# Editing a nanobody against Endonuclease III

The target is Endonuclease III from Secundilactobacillus oryzae.

Target sequence: MLGVSNWLKTRNDDLDQFKRLRKADLRKELLTIKGIGNETADYILMYVLDKPTFMVDTYARRLFSMLGTEIPAKYDEFQRLVETNVTLDLDGFREFHALIVEFGKLVKRPVDFEQSFLAGQKLNL

Starting nanobody, numbered sequentially along the chain: QVQLVESGGGLVQTGGSLRLSCAASGRTSSTAAMGWFRQAPGKEREFVSSILLIAGFTFYANSVKGRFTISRDNAKNTVYLQMNSLKAEDTAVYYCAASRSLSGSASDPDNYDYWGQGTQVTVSS

Modelled complex:
């Protein structure tokens, strides 16, 4: 499978042609590219192709674990759980990703969590 | 830059109700939480309530829990504070505040980056 640059050439480097496609179809194509995993595919979908997307990373798993959420082991199952229970537009998901990362950099231990805005909160999806 | 404008303050009798609004404008996508603080004459500014703009988690000071309800309307970038069963002790200037981060305590005013100019709530017999 060709790299991302070669994938873009299949539609003449025209991002608008890609943006007209459904997220699920684009995601399937991206995942066939050698070296492209779930997180990289979702980064491209959200930040390059303007598709509202929940990125499942270590910070996201930590945050939801601290909130007591029953987290599916599989990436796509957790992503689907969040995307079906959270109503956000594109800018909302981009900010959610940024907040999750910033929170994870500063809130690593349970004591940090109990000193955060999220102290005492639980999230059941 | 985010601007916050409070409204809905006024004079109300003990046991009455009042609804405060805080309209956010500017770069509102960069805010993680919004909340309410109040300051009575001669007292320190104190935490009242906050709401996370992602997931809608709410937090209340013990003195208002059960009487006040914070809510939001994402379409209008507006946060509300419904105040019921008002007491003389609730008399204060009420300030809306917004934070870009969730890593610090919701009750600490130093963790809020943007502030409104305040709206007066007066509870009389």
């Amino acid at each position: 499978m060709l790299g991302v640059s070669n994938w873009l050439k299949t539609r003449n480097d025209d991002l608008d042609q890609f943006k007209r496609l459904r997220k699920a179809d684009l995601r399937k194509e991206l995942l066939t590219i050698k070296g492209i995993g779930n997180e990289t595919a979702d980064y491209i979908l959200m930040y390059v192709l303007d598709k509202p997307t929940f990125m499942v990373d270590t910070y996201a798993r930590r945050l939801f674990s601290m909130l007591g959420t029953e987290i599916p082991a599989k990436y796509d199952e957790f992503q689907r759980l969040v995307e079906t229970n959270v109503t956000l537009d594109l800018d909302g998901f981009r900010e959610f990703h940024a907040l999750i990362v910033e929170f994870g950099k500063l809130v690593k231990r349970p004591v940090d969590f109990e000193q955060s805005f999220l102290a005492g909160q639980k999230l059941n999806l | 830059q985010v601007q916050l404008v409070e409204s809905g303050g006024g004079l109300v009798q003990t046991g009455g109700s009042l609804r405060l609004s805080c309209a956010a404008s500017g770069r509102t996508s960069s805010t993680a939480a919004m909340g309410w603080f109040r300051q009575a004459p001669g007292k320190e500014r104190e935490f009242v309530s906050s709401i996370l703009l992602i997931a809608g988690f709410t937090f209340y000071a013990n003195s208002v829990k059960g009487r006040f309800t914070i809510s939001r309307d994402n379409a209008k970038n507006t946060v509300y504070l419904q105040m019921n069963s008002l007491k003389a002790e609730d008399t204060a200037v009420y300030y809306c505040a917004a934070s870009r981060s969730l890593s610090g305590s919701a009750s600490d005013p130093d963790n809020y980056d943007y502030w409104g100019q305040g709206t007066q709530v007066t509870v009389s017999s």

All structures and binding effects here are model predictions, and experiments might show otherwise.

## Mutant 1: p.Ser103Ala

This edit removes a hydroxyl from CDR3. Binder Ser103 has no assignable contacts, because the starting design has no reliable docking position. With p.Ser103Ala, the target is predicted to find the binder an essentially unchanged partner. Docking stays uncertain, and the start remains the running best.

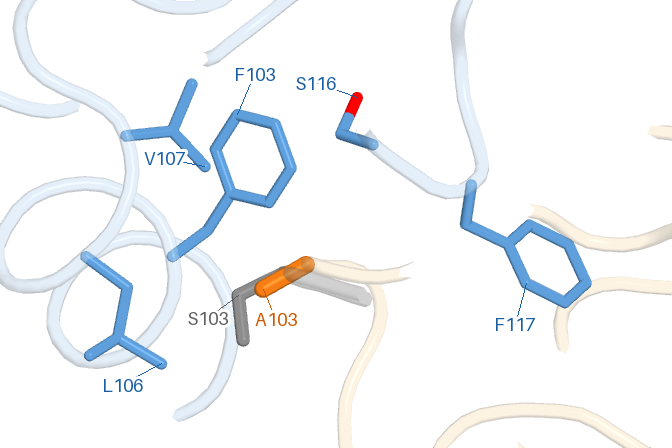
The p.Ser103Ala site near target Phe103, Leu106 and Phe117, with the old side chain gray, the new orange and target residues blue. Each close-up shows one of several predicted models, with close polar atoms joined by dashes; some don't hold up in repeat predictions, and the text doesn't count them.

## Mutant 2: p.Ser29Asp

Binder Ser29 in CDR1, also without known contacts, becomes acidic. Predicted affinity after p.Ser29Asp: about the same. The binder still does not settle on the target, and the edit is dropped.

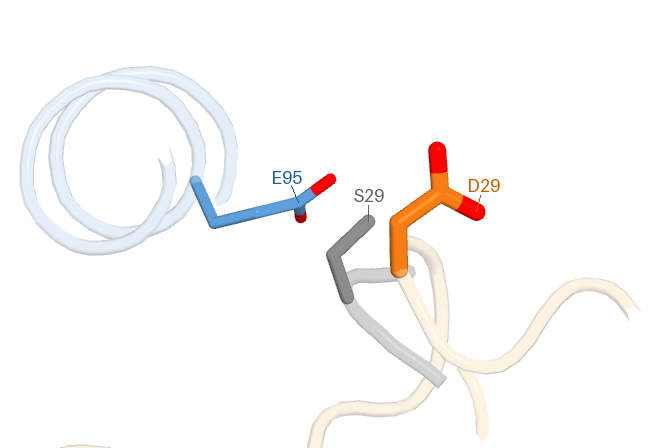
The p.Ser29Asp site with target Glu95.

## Mutant 3: p.Ser29Gln

The same serine becomes a longer, neutral amide. Modelled binding after p.Ser29Gln is on par with that of the running best. Neither replacement yields a dependable complex, so Ser29 stays.

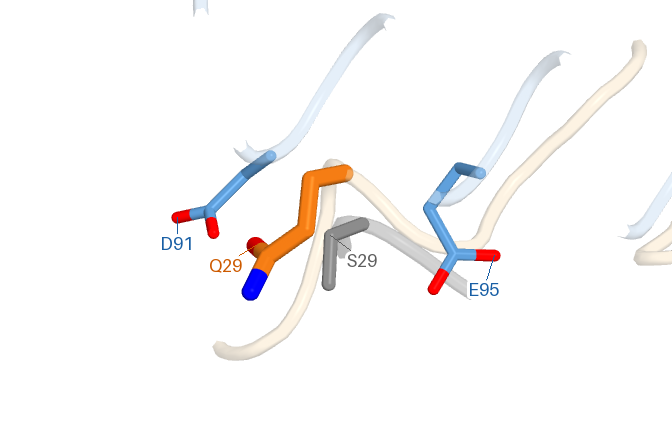
The p.Ser29Gln site with target Asp91 and Glu95.

## Mutant 4: p.Ser101Lys

Binder Ser101 in CDR3, with no established partner, gains length and positive charge. If p.Ser101Lys is engineered in, the target is expected to find the binder a tighter partner. A defined complex emerges, with Lys101 against target Glu102. Opposite charges may help orient the loop, although no salt bridge is seen. This becomes the running best.

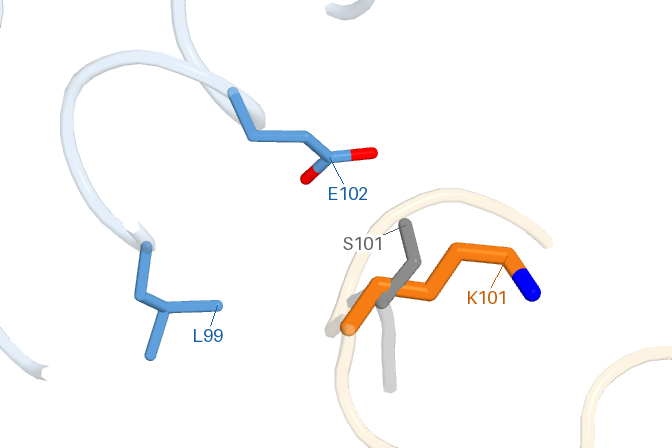
The p.Ser101Lys site with target Leu99 and Glu102.

## Mutant 5: p.Gly104Asn

Binder Gly104 in CDR3 makes a main-chain hydrogen bond to the backbone of target Phe117, a loop residue. Computed affinity after p.Gly104Asn: reduced. Docking becomes uncertain, perhaps because the close backbone pairing needs glycine's flexibility or small size. Glycine is retained.

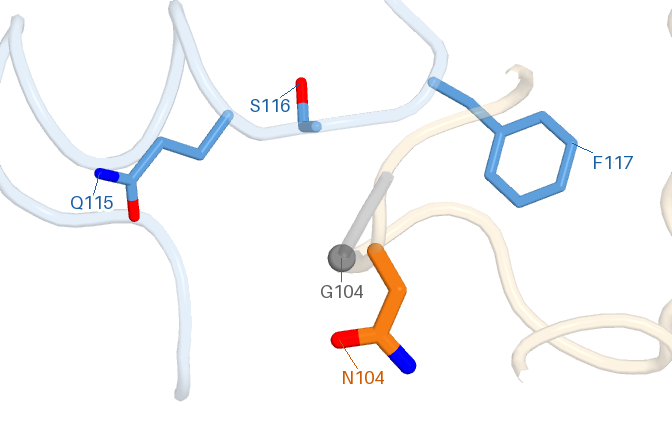
The p.Gly104Asn site with target Gln115, Ser116 and Phe117.

## Mutant 6: p.Ala106Thr

Binder Ala106 in CDR3 rests against target Phe117. Predicted binding after p.Ala106Thr is far worse than that of the running best. No dependable complex remains, and the edit is discarded. Threonine branches right beside the backbone, which may crowd the ring or distort CDR3.

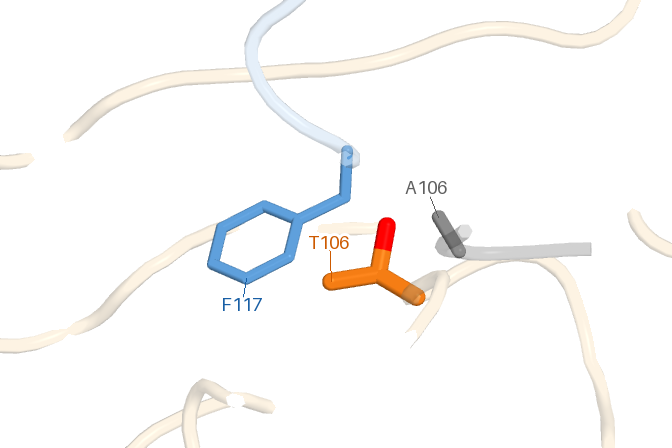
The p.Ala106Thr site with target Phe117.

## Mutant 7: p.Lys101Arg and p.Asn111Gly

In CDR3, binder Lys101 touches target Glu102, and binder Asn111 touches target Phe117. With both edits, the target is predicted to find the binder a looser partner. Its placement becomes unreliable, and neither edit is kept. Arginine preserves charge but changes shape, while glycine removes a packing side chain; either could be responsible.

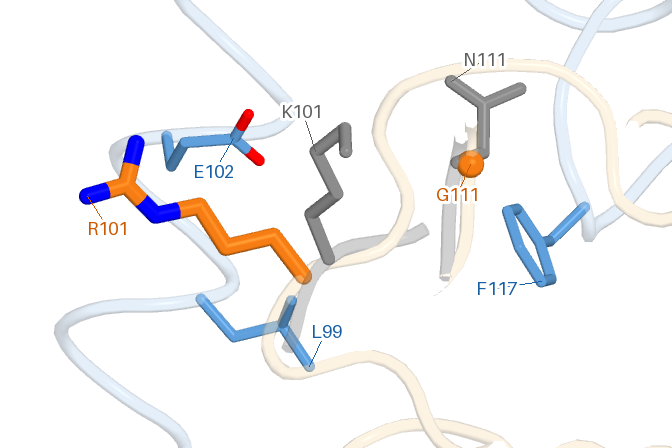
The p.Lys101Arg and p.Asn111Gly mutant overlaid on the earlier complex, with target Leu99, Glu102 and Phe117.

## Mutant 8: p.Leu102Ala

Binder Leu102 in CDR3 nestles among target Leu99, Phe103, Phe117 and Leu118, and hydrogen-bonds backbone to backbone with Phe117. Modelled affinity after p.Leu102Ala: greatly reduced. The defined complex disappears. Alanine could still make the backbone bond, so the likely cause is lost hydrophobic filling between the target's helix and loop. Leucine stays.

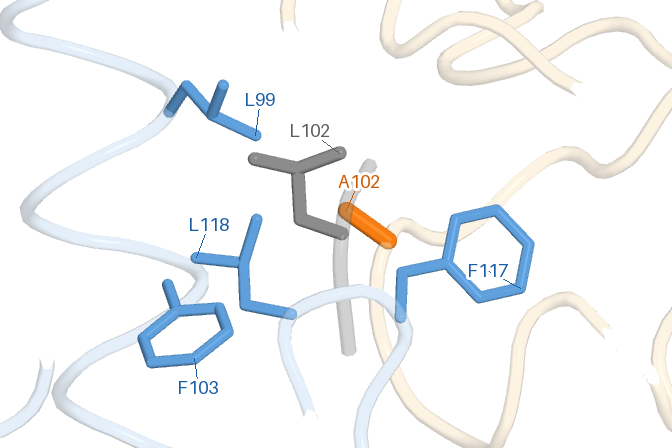
The p.Leu102Ala site with target Leu99, Phe103, Phe117 and Leu118.

## Mutant 9: p.Ser103Pro

Binder Ser103 now hydrogen-bonds to target Glu102 and lies against target Leu106. Expected binding after p.Ser103Pro is much worse than that of the running best. The mutant cannot be placed reliably and is set aside. Besides removing the hydroxyl, proline restricts the backbone, plausibly misaligning the neighboring residues that pair with target Phe117.

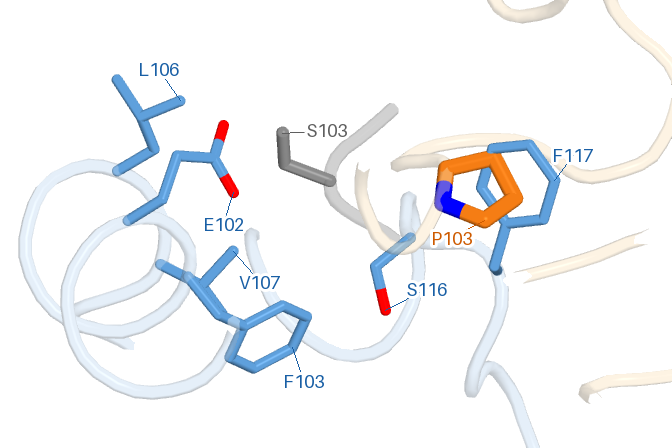
The p.Ser103Pro mutant overlaid on the earlier complex, with target Glu102, Phe103, Leu106 and Phe117.

## Mutant 10: p.Ser99Asp

Binder Ser99 in CDR3 also contacts target Phe117. If p.Ser99Asp is introduced, the target is predicted to find the binder a far looser partner. Docking loses its definition, probably because burying a carboxylate beside a nonpolar ring is costly. The edit is not kept.

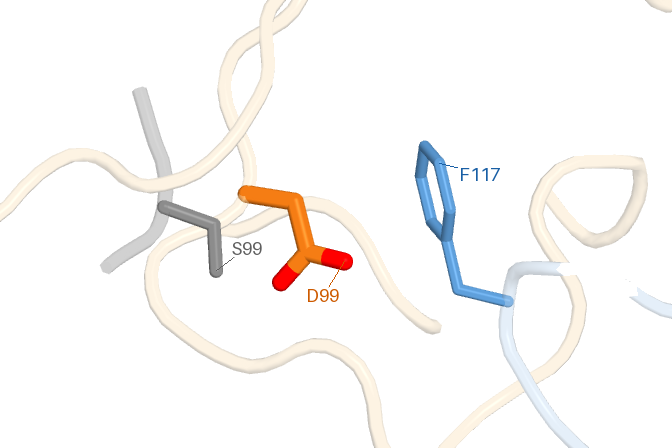
The p.Ser99Asp site with target Phe117.

## Mutant 11: p.Arg27Ser

Binder Arg27 in CDR1 forms a salt bridge with Glu95 on a target helix. Computed affinity after p.Arg27Ser: reduced. No clear binding position survives, suggesting that the charge pair helps steady this version of the interface. Arginine stays.

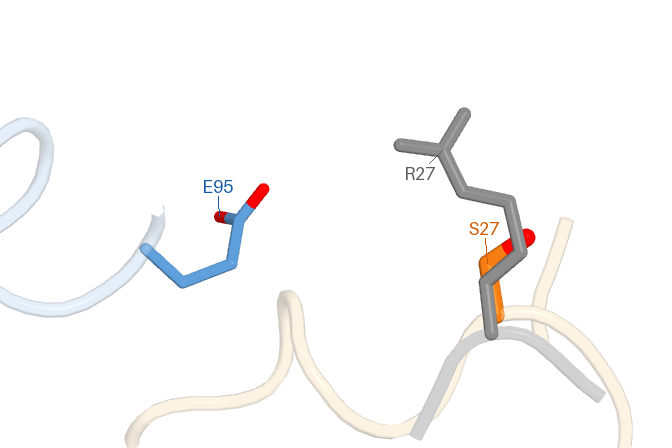
The p.Arg27Ser site with target Glu95.

## Mutant 12: p.Ala55Leu

Binder Ala55 in CDR2 only grazes target Leu123. Predicted binding after p.Ala55Leu is better than that of the running best, which this mutant replaces. Leu55 lightly brushes target Leu67, Phe96 and Leu123, and binder Ile54 now meets target Leu88. Meanwhile the Arg27 salt bridge is lost, as are binder Leu102's contacts with target Leu99 and Leu118. Broader hydrophobic coverage by CDR2 may outweigh those losses.

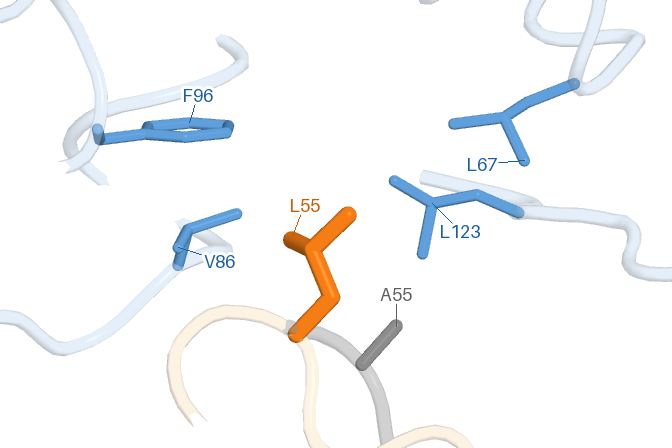
The p.Ala55Leu site with target Leu67, Val86, Phe96 and Leu123.

## Mutant 13: p.Ala32Tyr and p.Ala106Arg

Binder Ala32 in CDR1 touches target Leu99, and binder Ala106 touches target Phe117. With both edits, the target is expected to find the binder a much tighter partner. Tyr32 keeps the Leu99 contact, while Arg106 lies against Phe117 and hydrogen-bonds to the backbone of target Phe117 and Ala119. Unlike threonine, arginine is slender near its base and can reach outward, which may explain its fit.

Elsewhere, binder Ser30 gains a backbone hydrogen bond to target Glu95, binder Ser50 meets Phe117, and binder Leu55 meets target Val86. Binder Leu52 draws back from target Phe117 and Leu118, and binder Phe57 from Leu118. Neither edit can be credited alone, and both enter the running best.

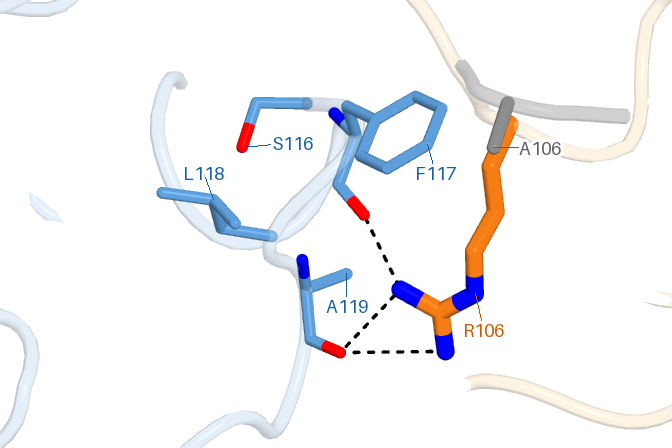
The p.Ala106Arg site with target Phe117, Leu118 and Ala119.

## Mutant 14: p.Ser103Ala and p.Ser105Pro

In CDR3, binder Ser103 rests on target Leu106, and binder Ser105 shares a backbone hydrogen bond with target Gln115. Modelled affinity after these edits: reduced. The binder docks differently, with Ala103 against target Ala98 and Leu99, and Pro105 making no consistent contact. Proline has no backbone hydrogen to donate and may break the pairing. However, alanine was tested alone only before a defined complex existed, so it cannot be cleared. Both edits are dropped.

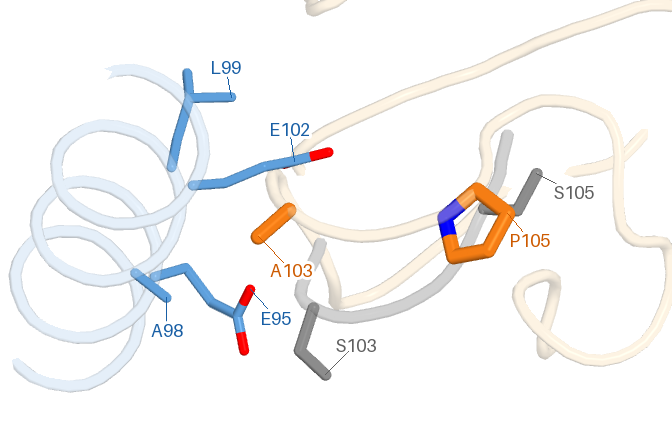
The p.Ser103Ala and p.Ser105Pro sites, with the previous binder overlaid on the new complex, near target Glu95, Ala98, Leu99 and Glu102.

## Mutant 15: p.Leu52Thr

Binder Leu52 in CDR2 makes only glancing contact with target Leu99, Phe117 and Leu118. Predicted binding after p.Leu52Thr is better than that of the running best. Thr52 sits against Phe117, and binder Phe57 and Phe59 both gain contact with Leu118. The shorter side chain probably lets CDR2 settle closer. The edit is kept.

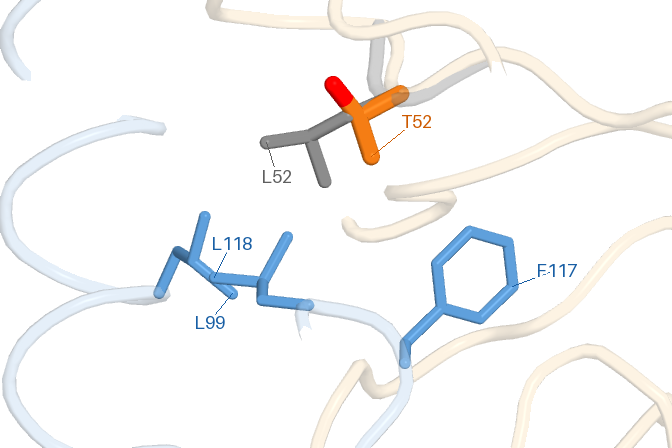
The p.Leu52Thr site with target Leu99, Phe117 and Leu118.

## What the target wants

Mutant 15 is the overall best, carrying p.Ala32Tyr, p.Leu52Thr, p.Ala55Leu, p.Ser101Lys and p.Ala106Arg. It docks with confidence and is predicted to bind far better than the start.

Final sequence: QVQLVESGGGLVQTGGSLRLSCAASGRTSSTYAMGWFRQAPGKEREFVSSITLILGFTFYANSVKGRFTISRDNAKNTVYLQMNSLKAEDTAVYYCAASRKLSGSRSDPDNYDYWGQGTQVTVSS

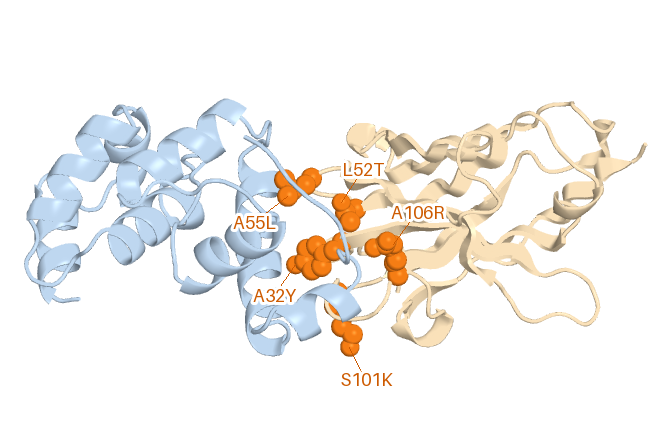
The final complex, with the target pale blue, the binder pale orange and side chains that differ from the start as orange spheres.

The predictions favor a binder that surrounds target Phe117. Binder Leu102 supplies hydrophobic bulk, while Leu102, Gly104 and Ser105 pair their backbones with target Phe117 and Gln115. Compact, uncharged side chains suit binder positions 33, 50 and 52 beside the ring, and long Arg106 reaches the target's backbone.

Alongside, they favor large nonpolar residues in CDR2: Ile54 and Leu55 against target Val86, Leu88 and Phe96, and Phe57 and Phe59 against target Leu118. Binder Tyr32 suits the helix, covering target Leu99 and, in the final complex, hydrogen-bonding to Glu95. Lys101 and Arg27 appear useful in establishing the early complex, though neither is among the final contacts.

In the binder, the predictions argue against shrinking Leu102, adding a side chain at 104, and placing aspartate at 99, threonine at 106, or proline at 103 and possibly 105.